# Designing a nanobody against an excisionase-family protein

The target is a DNA binding domain-containing protein of the excisionase family from Microbacterium, possibly one domain of it: MRTGDSLHKPNWASIQTVAEYLDVSDDTIRRMIARGDIPARRFGPRLIRIDMNLLEAAREPVVLTEDQA

The starting binder is a nanobody (VHH), numbered sequentially along its chain: DVQLVESGGGSVQAGGSLRLSCAASGKGVFILFMGWFRQAPGKEREGVAAGSRVSGRTYYADSVKGRFTVSLDNAENTVYLQMNSLKPEDTALYYCAAARIVSGDRLDPSEYNYWGQGTQVTVSS

Modelled complex:
């Protein structure tokens, strides 16, 4: 959840979009979904979407450091 | 860079419990997995428990299933290891680790990019 917003609605993205975001192949994302490492939602027989807001939670948690790799 | 700081280690008698904590810091770095590894003297580092920060799914070594529980608190950037029913063979230096992604075994140390300094757990008979 986030506060202030009500901007807690999902931000659905395709497997391709997530693969590009994480810099891995589409097949890697499909395997991670199948293994349970990333949650995904099926909206139709071939329509799988991932909530990018959940992925953003994995980015923020840490304190400080200005490592800009 | 990501810094991982473990705490909660100590000495306990067999059958006892300990809770380890690991706080992560590293602004802007994507970390999908966090977990716990251990190394006893003269042995290879081995995976204990790990979890996905986005799915919440957890994974355990067979030797600790039913006794240890890993949990993730994304709001506090912290991973915990609750260790119950401790045995002398659980004596080891316990490390917190984090990975951007894991392509292979989620308990394989080679999959993890960032490591803490370790916290000692000693279980006496």
């Amino acid at each position: 959840m986030r506060t202030g917003d009500s901007l807690h609605k999902p931000n659905w993205a395709s497997i391709q979009t997530v693969a590009e975001y994480l810099d891995v192949s589409d097949d890697t994302i499909r395997r991670m979904i199948a293994r349970g490492d990333i949650p995904a939602r099926r909206f139709g027989p071939r329509l799988i979407r991932i909530d990018m807001n959940l992925l953003e939670a994995a980015r923020e948690p840490v304190v400080l450091t200005e490592d800009q790799a | 860079d990501v810094q991982l700081v473990e705490s909660g280690g100590g000495s306990v008698q067999a059958g006892g419990s300990l809770r380890l904590s690991c706080a992560a810091s590293g602004k802007g770095v994507f970390i999908l997995f966090m977990g716990w590894f251990r190394q006893a003297p003269g042995k290879e580092r081995e995976g204990v428990a790990a979890g996905s920060r986005v799915s919440g799914r957890t994974y355990y070594a067979d030797s600790v299933k039913g006794r240890f529980t890993v949990s993730l608190d994304n709001a506090e950037n912290t991973v915990y290891l609750q260790m119950n029913s401790l045995k002398p063979e659980d004596t080891a230096l316990y490390y917190c680790a984090a990975a951007r992604i894991v392509s292979g075994d989620r308990l394989d140390p080679s999959e993890y990019n960032y490591w803490g300094q370790g916290t000692q757990v000693t279980v006496s008979s």

The site of interest on the target combines helical residues (Y21, L22, T28, M32, R35 and L54 to A58) with loops (D23, V24, G36 to P39 and R59 to V63). All structures here, and the effect of every mutation, are inferred from a computer model of the interface rather than measured.

Each trial mutates the current lead, the best design so far, and is compared with it. The starting nanobody, which the model cannot place reliably on the target, is the first lead.

## CDR2 and the neighbouring binding loops

What does R53F do in the binder's CDR2? Predicted binding is weaker. The mutation trades a flexible, positively charged side chain for an aromatic ring, but neither version has a trustworthy position on the target, so contacts cannot explain the result.

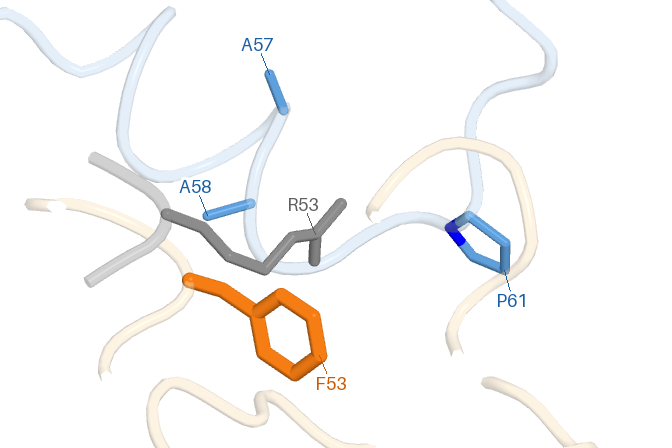
R53F beside target A57, A58 and P61, with the old side chain gray, the new one orange and target residues blue. Here and below, any dashes link polar atoms that lie close in one sampled model; some don't hold up in repeat predictions, and the text doesn't count them.

How does I101V, in CDR3, compare? It is predicted to be neutral. Valine is isoleucine less one methyl group, and the placement of the nanobody remains uncertain with either. I101 stays.

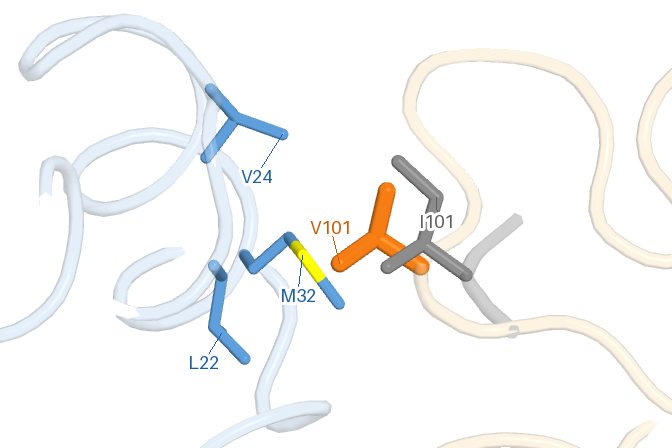
I101V with target L22, V24 and M32.

And R57N, back in CDR2? The modelled interaction gets stronger. The nanobody now takes up a credible position, in which N57 hydrogen-bonds to the backbone of target G36. Glycine leaves its backbone accessible, and a short amide is plausibly a better partner there than a long, charged arginine. R57N is carried forward in the new lead.

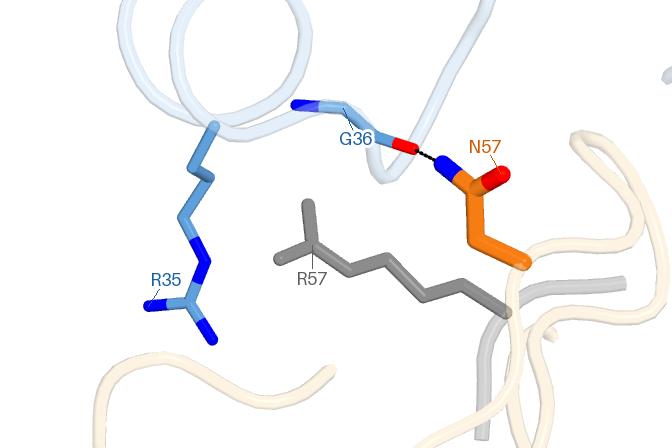
R57N with target R35 and G36.

What happens with R53S on this lead? Predicted affinity is much lower. The binder's R53 lies against target A58, hydrogen-bonds to its backbone and forms a salt bridge with target E60. With serine, the model can no longer settle on a placement. Both replacements tried here do worse, which suggests that the position needs arginine's combination of reach, charge and hydrogen-bond donors.

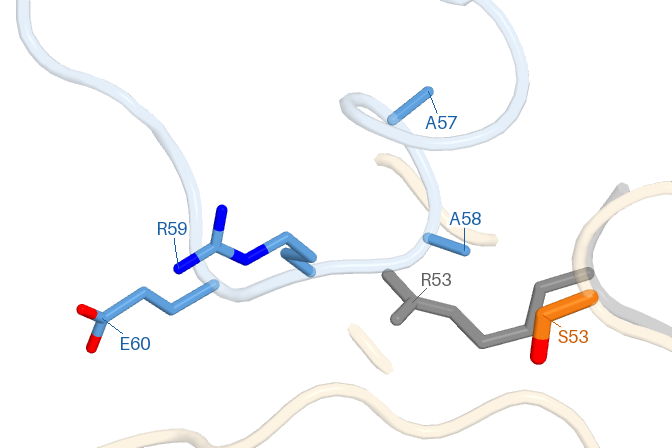
R53S with target A57, A58, R59 and E60.

Does the added hydroxyl of F33Y, in CDR1, matter? The predicted effect is neutral. The binder's F33 rests against target D37; tyrosine keeps that contact, hydrogen-bonds to D37 and reaches target M32. Binder Y59 also gains a hydrogen bond to D37, and binder I101 meets target V24. More contacts need not mean a better design, perhaps because polar groups must give up water to make them. The lead keeps F33.

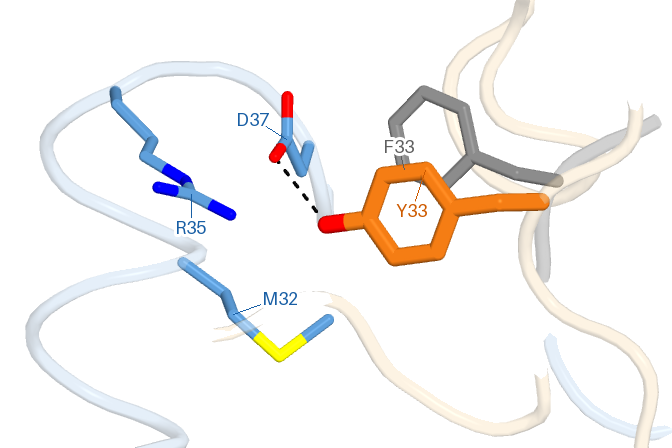
F33Y with target M32, R35 and D37.

## CDR1 and the flanking contacts

What comes of making F30I in CDR1 together with S103Y and G104N in CDR3? Predicted binding is stronger. The binder's F30 sits against target L22, L55 and A58, whereas I30 nestles among target Y21, L22 and R59. Binder Y103 keeps serine's backbone hydrogen bond to target R35 and lays its ring against target T28. N104 loses glycine's backbone bond to R35 and only grazes it, while binder I101 gains contact with target V24.

A better nonpolar fit may be responsible, but no single mutation can take the credit. All three pass into the new lead.

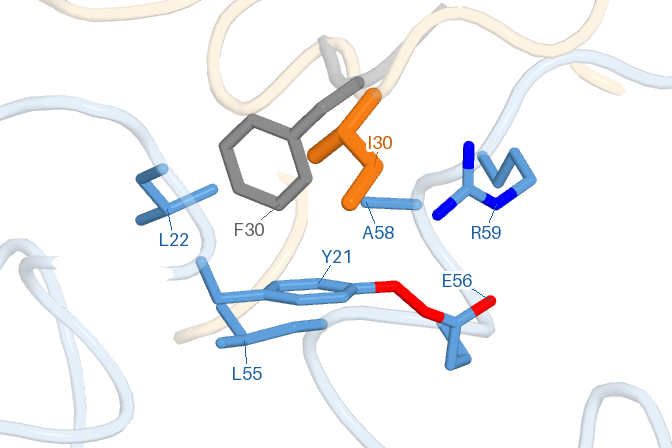
F30I with target Y21, L22, L55, E56, A58 and R59.

Next door in CDR1, what is the effect of V29W? The modelled interaction gets far weaker. Tryptophan keeps valine's backbone-to-backbone hydrogen bond with target E60 and adds side-chain contact with it. Its neighbours, however, lose their hold: binder G26 its bond to target P61, G28 its bond to target R59, and I31 its contact with target E60. The bulky ring probably displaces a loop that needs to lie close to the target.

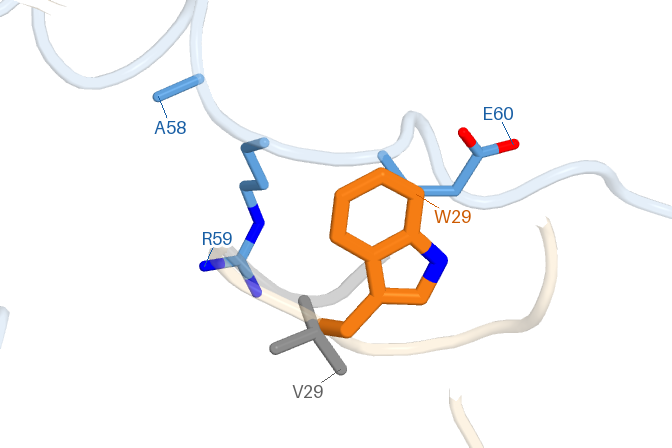
V29W with target A58, R59 and E60.

How does the interface respond to S55N in CDR2? The predicted effect is negative. Asparagine still hydrogen-bonds to the backbone of target G36, as serine does. But binder S52 and N57 lose their bonds to the backbones of target D37 and G36, and binder V54 leaves target L55. A slightly larger side chain seems to preserve its own bond at the expense of the loop around it.

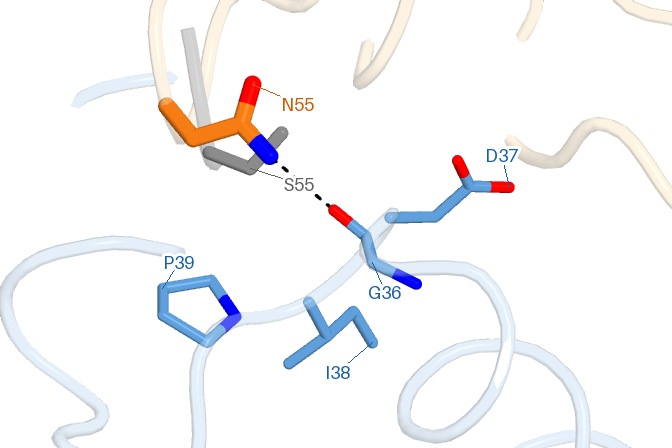
S55N with target G36, D37, I38 and P39.

What about V29I in CDR1? Predicted affinity is higher. Isoleucine retains the backbone pairing with target E60, adds a bond from its own backbone to the glutamate side chain, and rests against that residue. The backbones of binder G26 and K27 now bond to E60 too, and framework residue S25 meets target P61. One extra methyl group apparently helps seat the loop, where tryptophan's bulk disturbs it. V29I joins the lead.

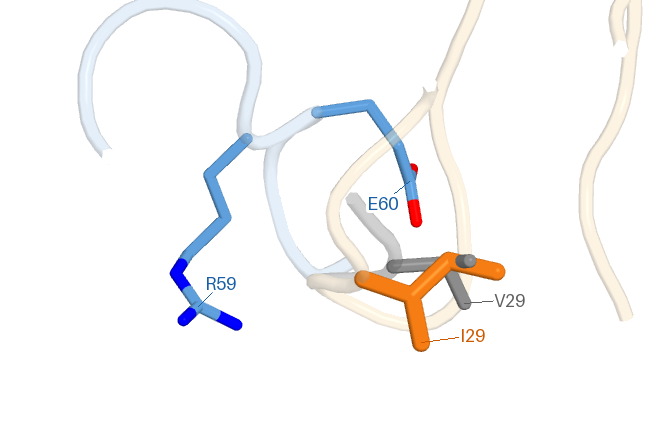
V29I with target R59 and E60.

Does I101V behave differently on the current lead? Predicted binding is again essentially unchanged. The binder's I101 touches target V24 and M32, while valine reaches only V24. The contact with M32 therefore appears to contribute little, and the lead keeps isoleucine.

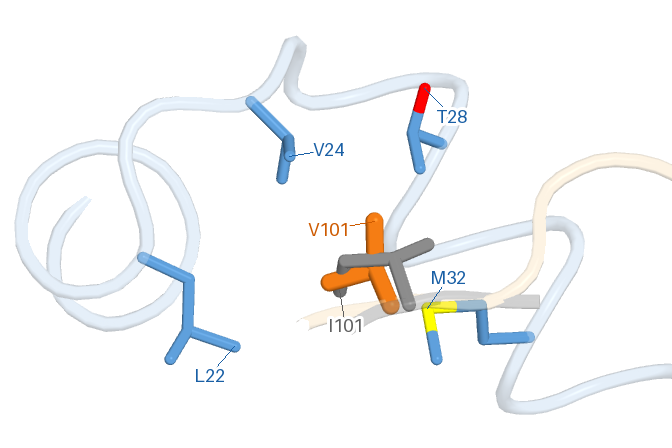
I101V with target L22, V24, T28 and M32.

## Around target R35, P39 and E60

What does R106P do in CDR3? It is predicted to be deleterious. The binder's R106 forms a salt bridge with target D37, lies along target R35 and hydrogen-bonds to its backbone. Proline makes no lasting contact with the target, and a new contact between binder L32 and target M32 does not compensate. Arginine's interactions seem to outweigh the cost of sitting near the positive charge of R35.

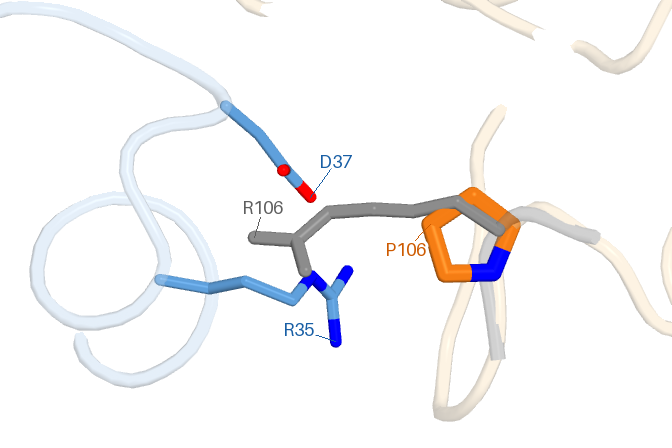
R106P with target R35 and D37.

How do I29L and I31V in CDR1 fare alongside Y59V in CDR2? Predicted binding is much weaker. Binder L29 keeps only the backbone pairing with target E60. V31 preserves isoleucine's backbone pairing with target A58 and adds contact with E60, while V59 loses tyrosine's faint contact with target R35 to D37.

Elsewhere, binder F33 and S55 gain contacts with target M32 and P39, but binder S25 and I30 part from target P61 and L55. CDR1 may be less well seated, though this trial cannot divide the blame.

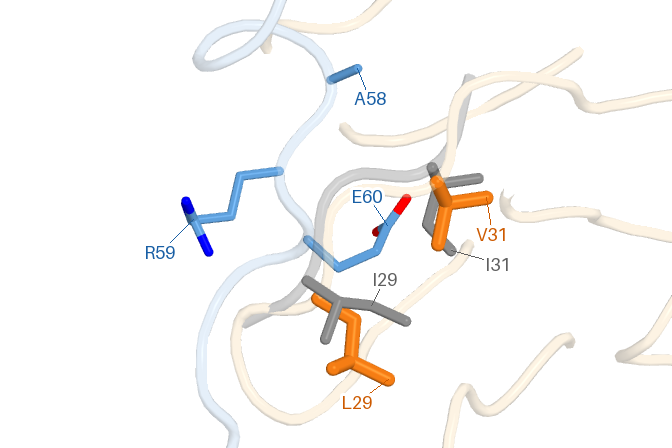
I29L and I31V with target A58, R59 and E60.

What, then, does I29L do alone? The modelled interaction gets weaker. Leucine again holds the backbone pairing with target E60 but loses isoleucine's other interactions with it. The two side chains are isomers, so shape is the likely cause: isoleucine, like valine, branches next to the backbone, and leucine one carbon further out. The loss is smaller than in the previous trial, suggesting that I31V, Y59V or both add to the cost there.

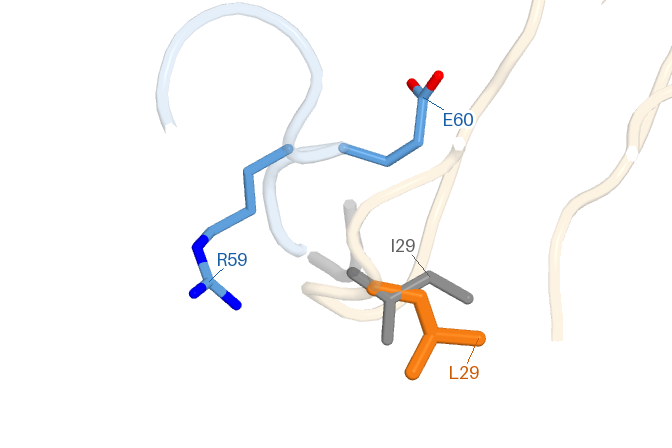
I29L with target R59 and E60.

Where does V54F, in CDR2, take the design? The predicted effect is strongly negative. The binder's V54 sits against a nonpolar patch of target P39, L54 and L55. Phenylalanine keeps these partners and adds target I38 and I50, and binder I30 gains target A58. The contacts do not explain the loss, although the ring may be too large to fit without strain.

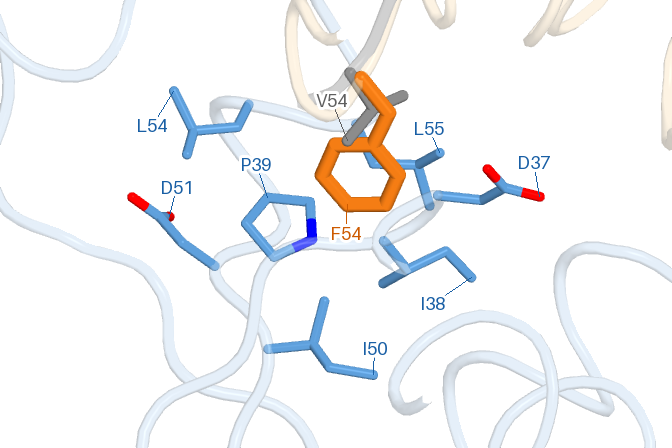
V54F with target D37, I38, P39, I50, D51, L54 and L55.

What follows from one mutation in each binding loop, I29L, S52G and Y103F? Predicted affinity falls sharply. Binder L29 keeps its hydrogen bonds to target E60, but its side chain no longer rests there. G52 cannot make serine's bond to the backbone of target D37, and binder S55 and N57 also let go of target G36. F103 keeps tyrosine's contacts with target T28 and R35 and adds V24, while binder L32 meets target I38.

I29L is already unfavorable alone. The lost CDR2 bonds plausibly add to the cost, but neither S52G nor Y103F is tested separately.

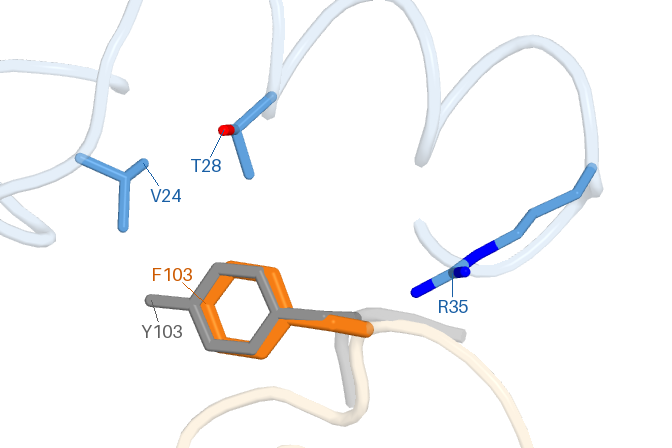
Y103F with target V24, T28 and R35.

## The edges of the site and the loop contacts

Does Y59F, in CDR2, change anything? It is predicted to be neutral. The binder's Y59 only brushes target R35, G36 and D37, and phenylalanine brushes D37 alone. The hydroxyl appears dispensable at this peripheral position. The lead is unchanged.

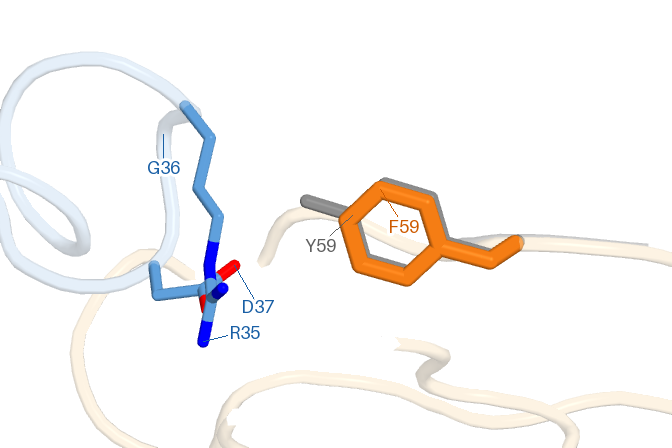
Y59F with target R35, G36 and D37.

What is the result of K27V in CDR1? Predicted binding is far weaker. Both residues bond to target E60 through their backbone, and the only contact lost is between binder S25 and target P61. That hardly accounts for so large a drop. Valine might restrict the loop's shape, or lysine's charge might suit the nearby glutamate.

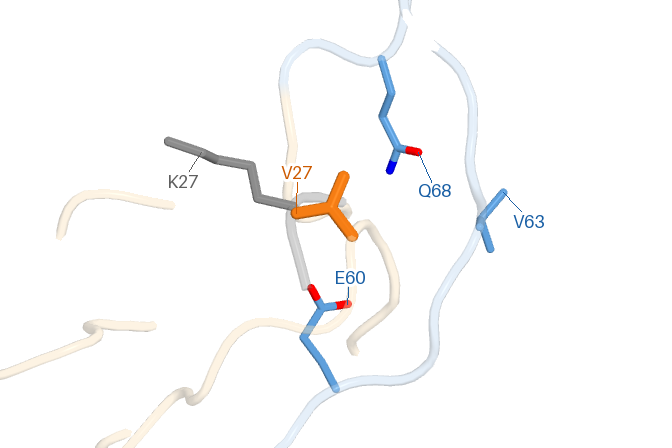
K27V with target E60, V63 and Q68.

How does R106W, in CDR3, turn out? The modelled interaction gets much weaker. The nanobody no longer has a reliable placement, so tryptophan's contacts cannot be read. Like proline, it cannot replace arginine's salt bridge with target D37, and its bulk may be a further obstacle.

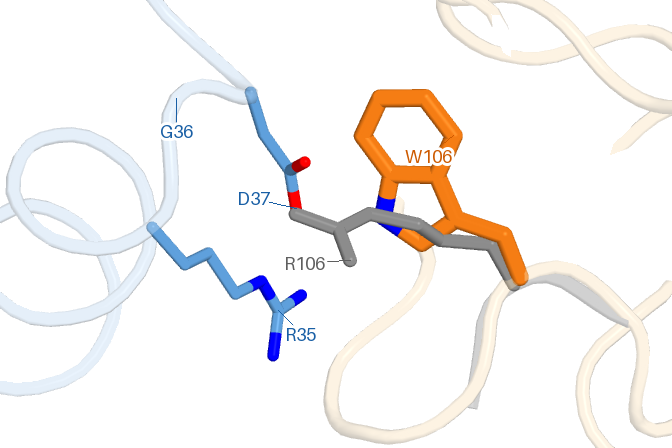
R106W laid onto the lead's pose, with target R35, G36 and D37.

And K27P and I31V in CDR1, combined with S52L in CDR2? The set is predicted to be strongly deleterious. Proline has no backbone NH to donate, and binder P27 loses the bond to target E60, merely skimming target V62. Binder G26 and G28 lose backbone bonds to the E60 side chain as well, and S25 shifts from target P61 to V63.

Binder V31 still pairs with target A58, which I30 now touches too. L52 leans on target D37 without serine's hydrogen bond. Both loops thus give up polar contacts, a likely cause that cannot be assigned to one mutation.

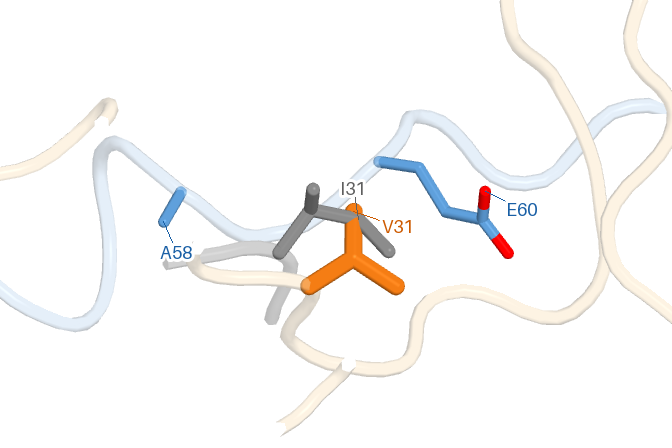
I31V with target A58 and E60.

## The complete interface

The best design carries V29I, F30I, R57N, S103Y and G104N. Its predicted binding is far stronger than that of the start, although the modelled interface is only moderately certain.

Its sequence is: DVQLVESGGGSVQAGGSLRLSCAASGKGIIILFMGWFRQAPGKEREGVAAGSRVSGNTYYADSVKGRFTVSLDNAENTVYLQMNSLKPEDTALYYCAAARIVYNDRLDPSEYNYWGQGTQVTVSS

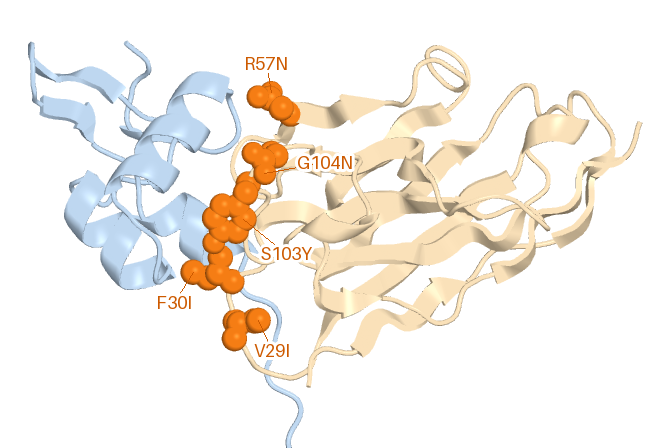
The final complex, with the target pale blue, the binder pale orange and the side chains that differ from the start as orange spheres.

What does this target want from a binder? The predictions favor a CDR1 whose backbone, from G26 to I31, hydrogen-bonds along target A58 to V63, especially to E60. Isoleucine is the best residue tried at binder position 29, and lysine is preferred to valine at 27. Binder I30 lies against target Y21, L22, L55 and R59, and Y103 against target T28, though these two are supported only as part of a combined change.

In CDR2, the predictions favor small polar side chains, S52, S55 and N57, facing the backbone of target G36 and D37, with compact V54 on the nonpolar patch beside them. They favor arginine at binder position 53, which bonds to the backbone of target A58, and at 106, which engages target R35 and D37. Binder positions 33, 59 and 101 tolerate the conservative swaps tried.

The changes to avoid, by these predictions, are replacing either arginine, putting large rings at binder positions 29 or 54, using leucine at 29 or asparagine at 55, and gaining a local contact at the expense of a loop's hydrogen bonds.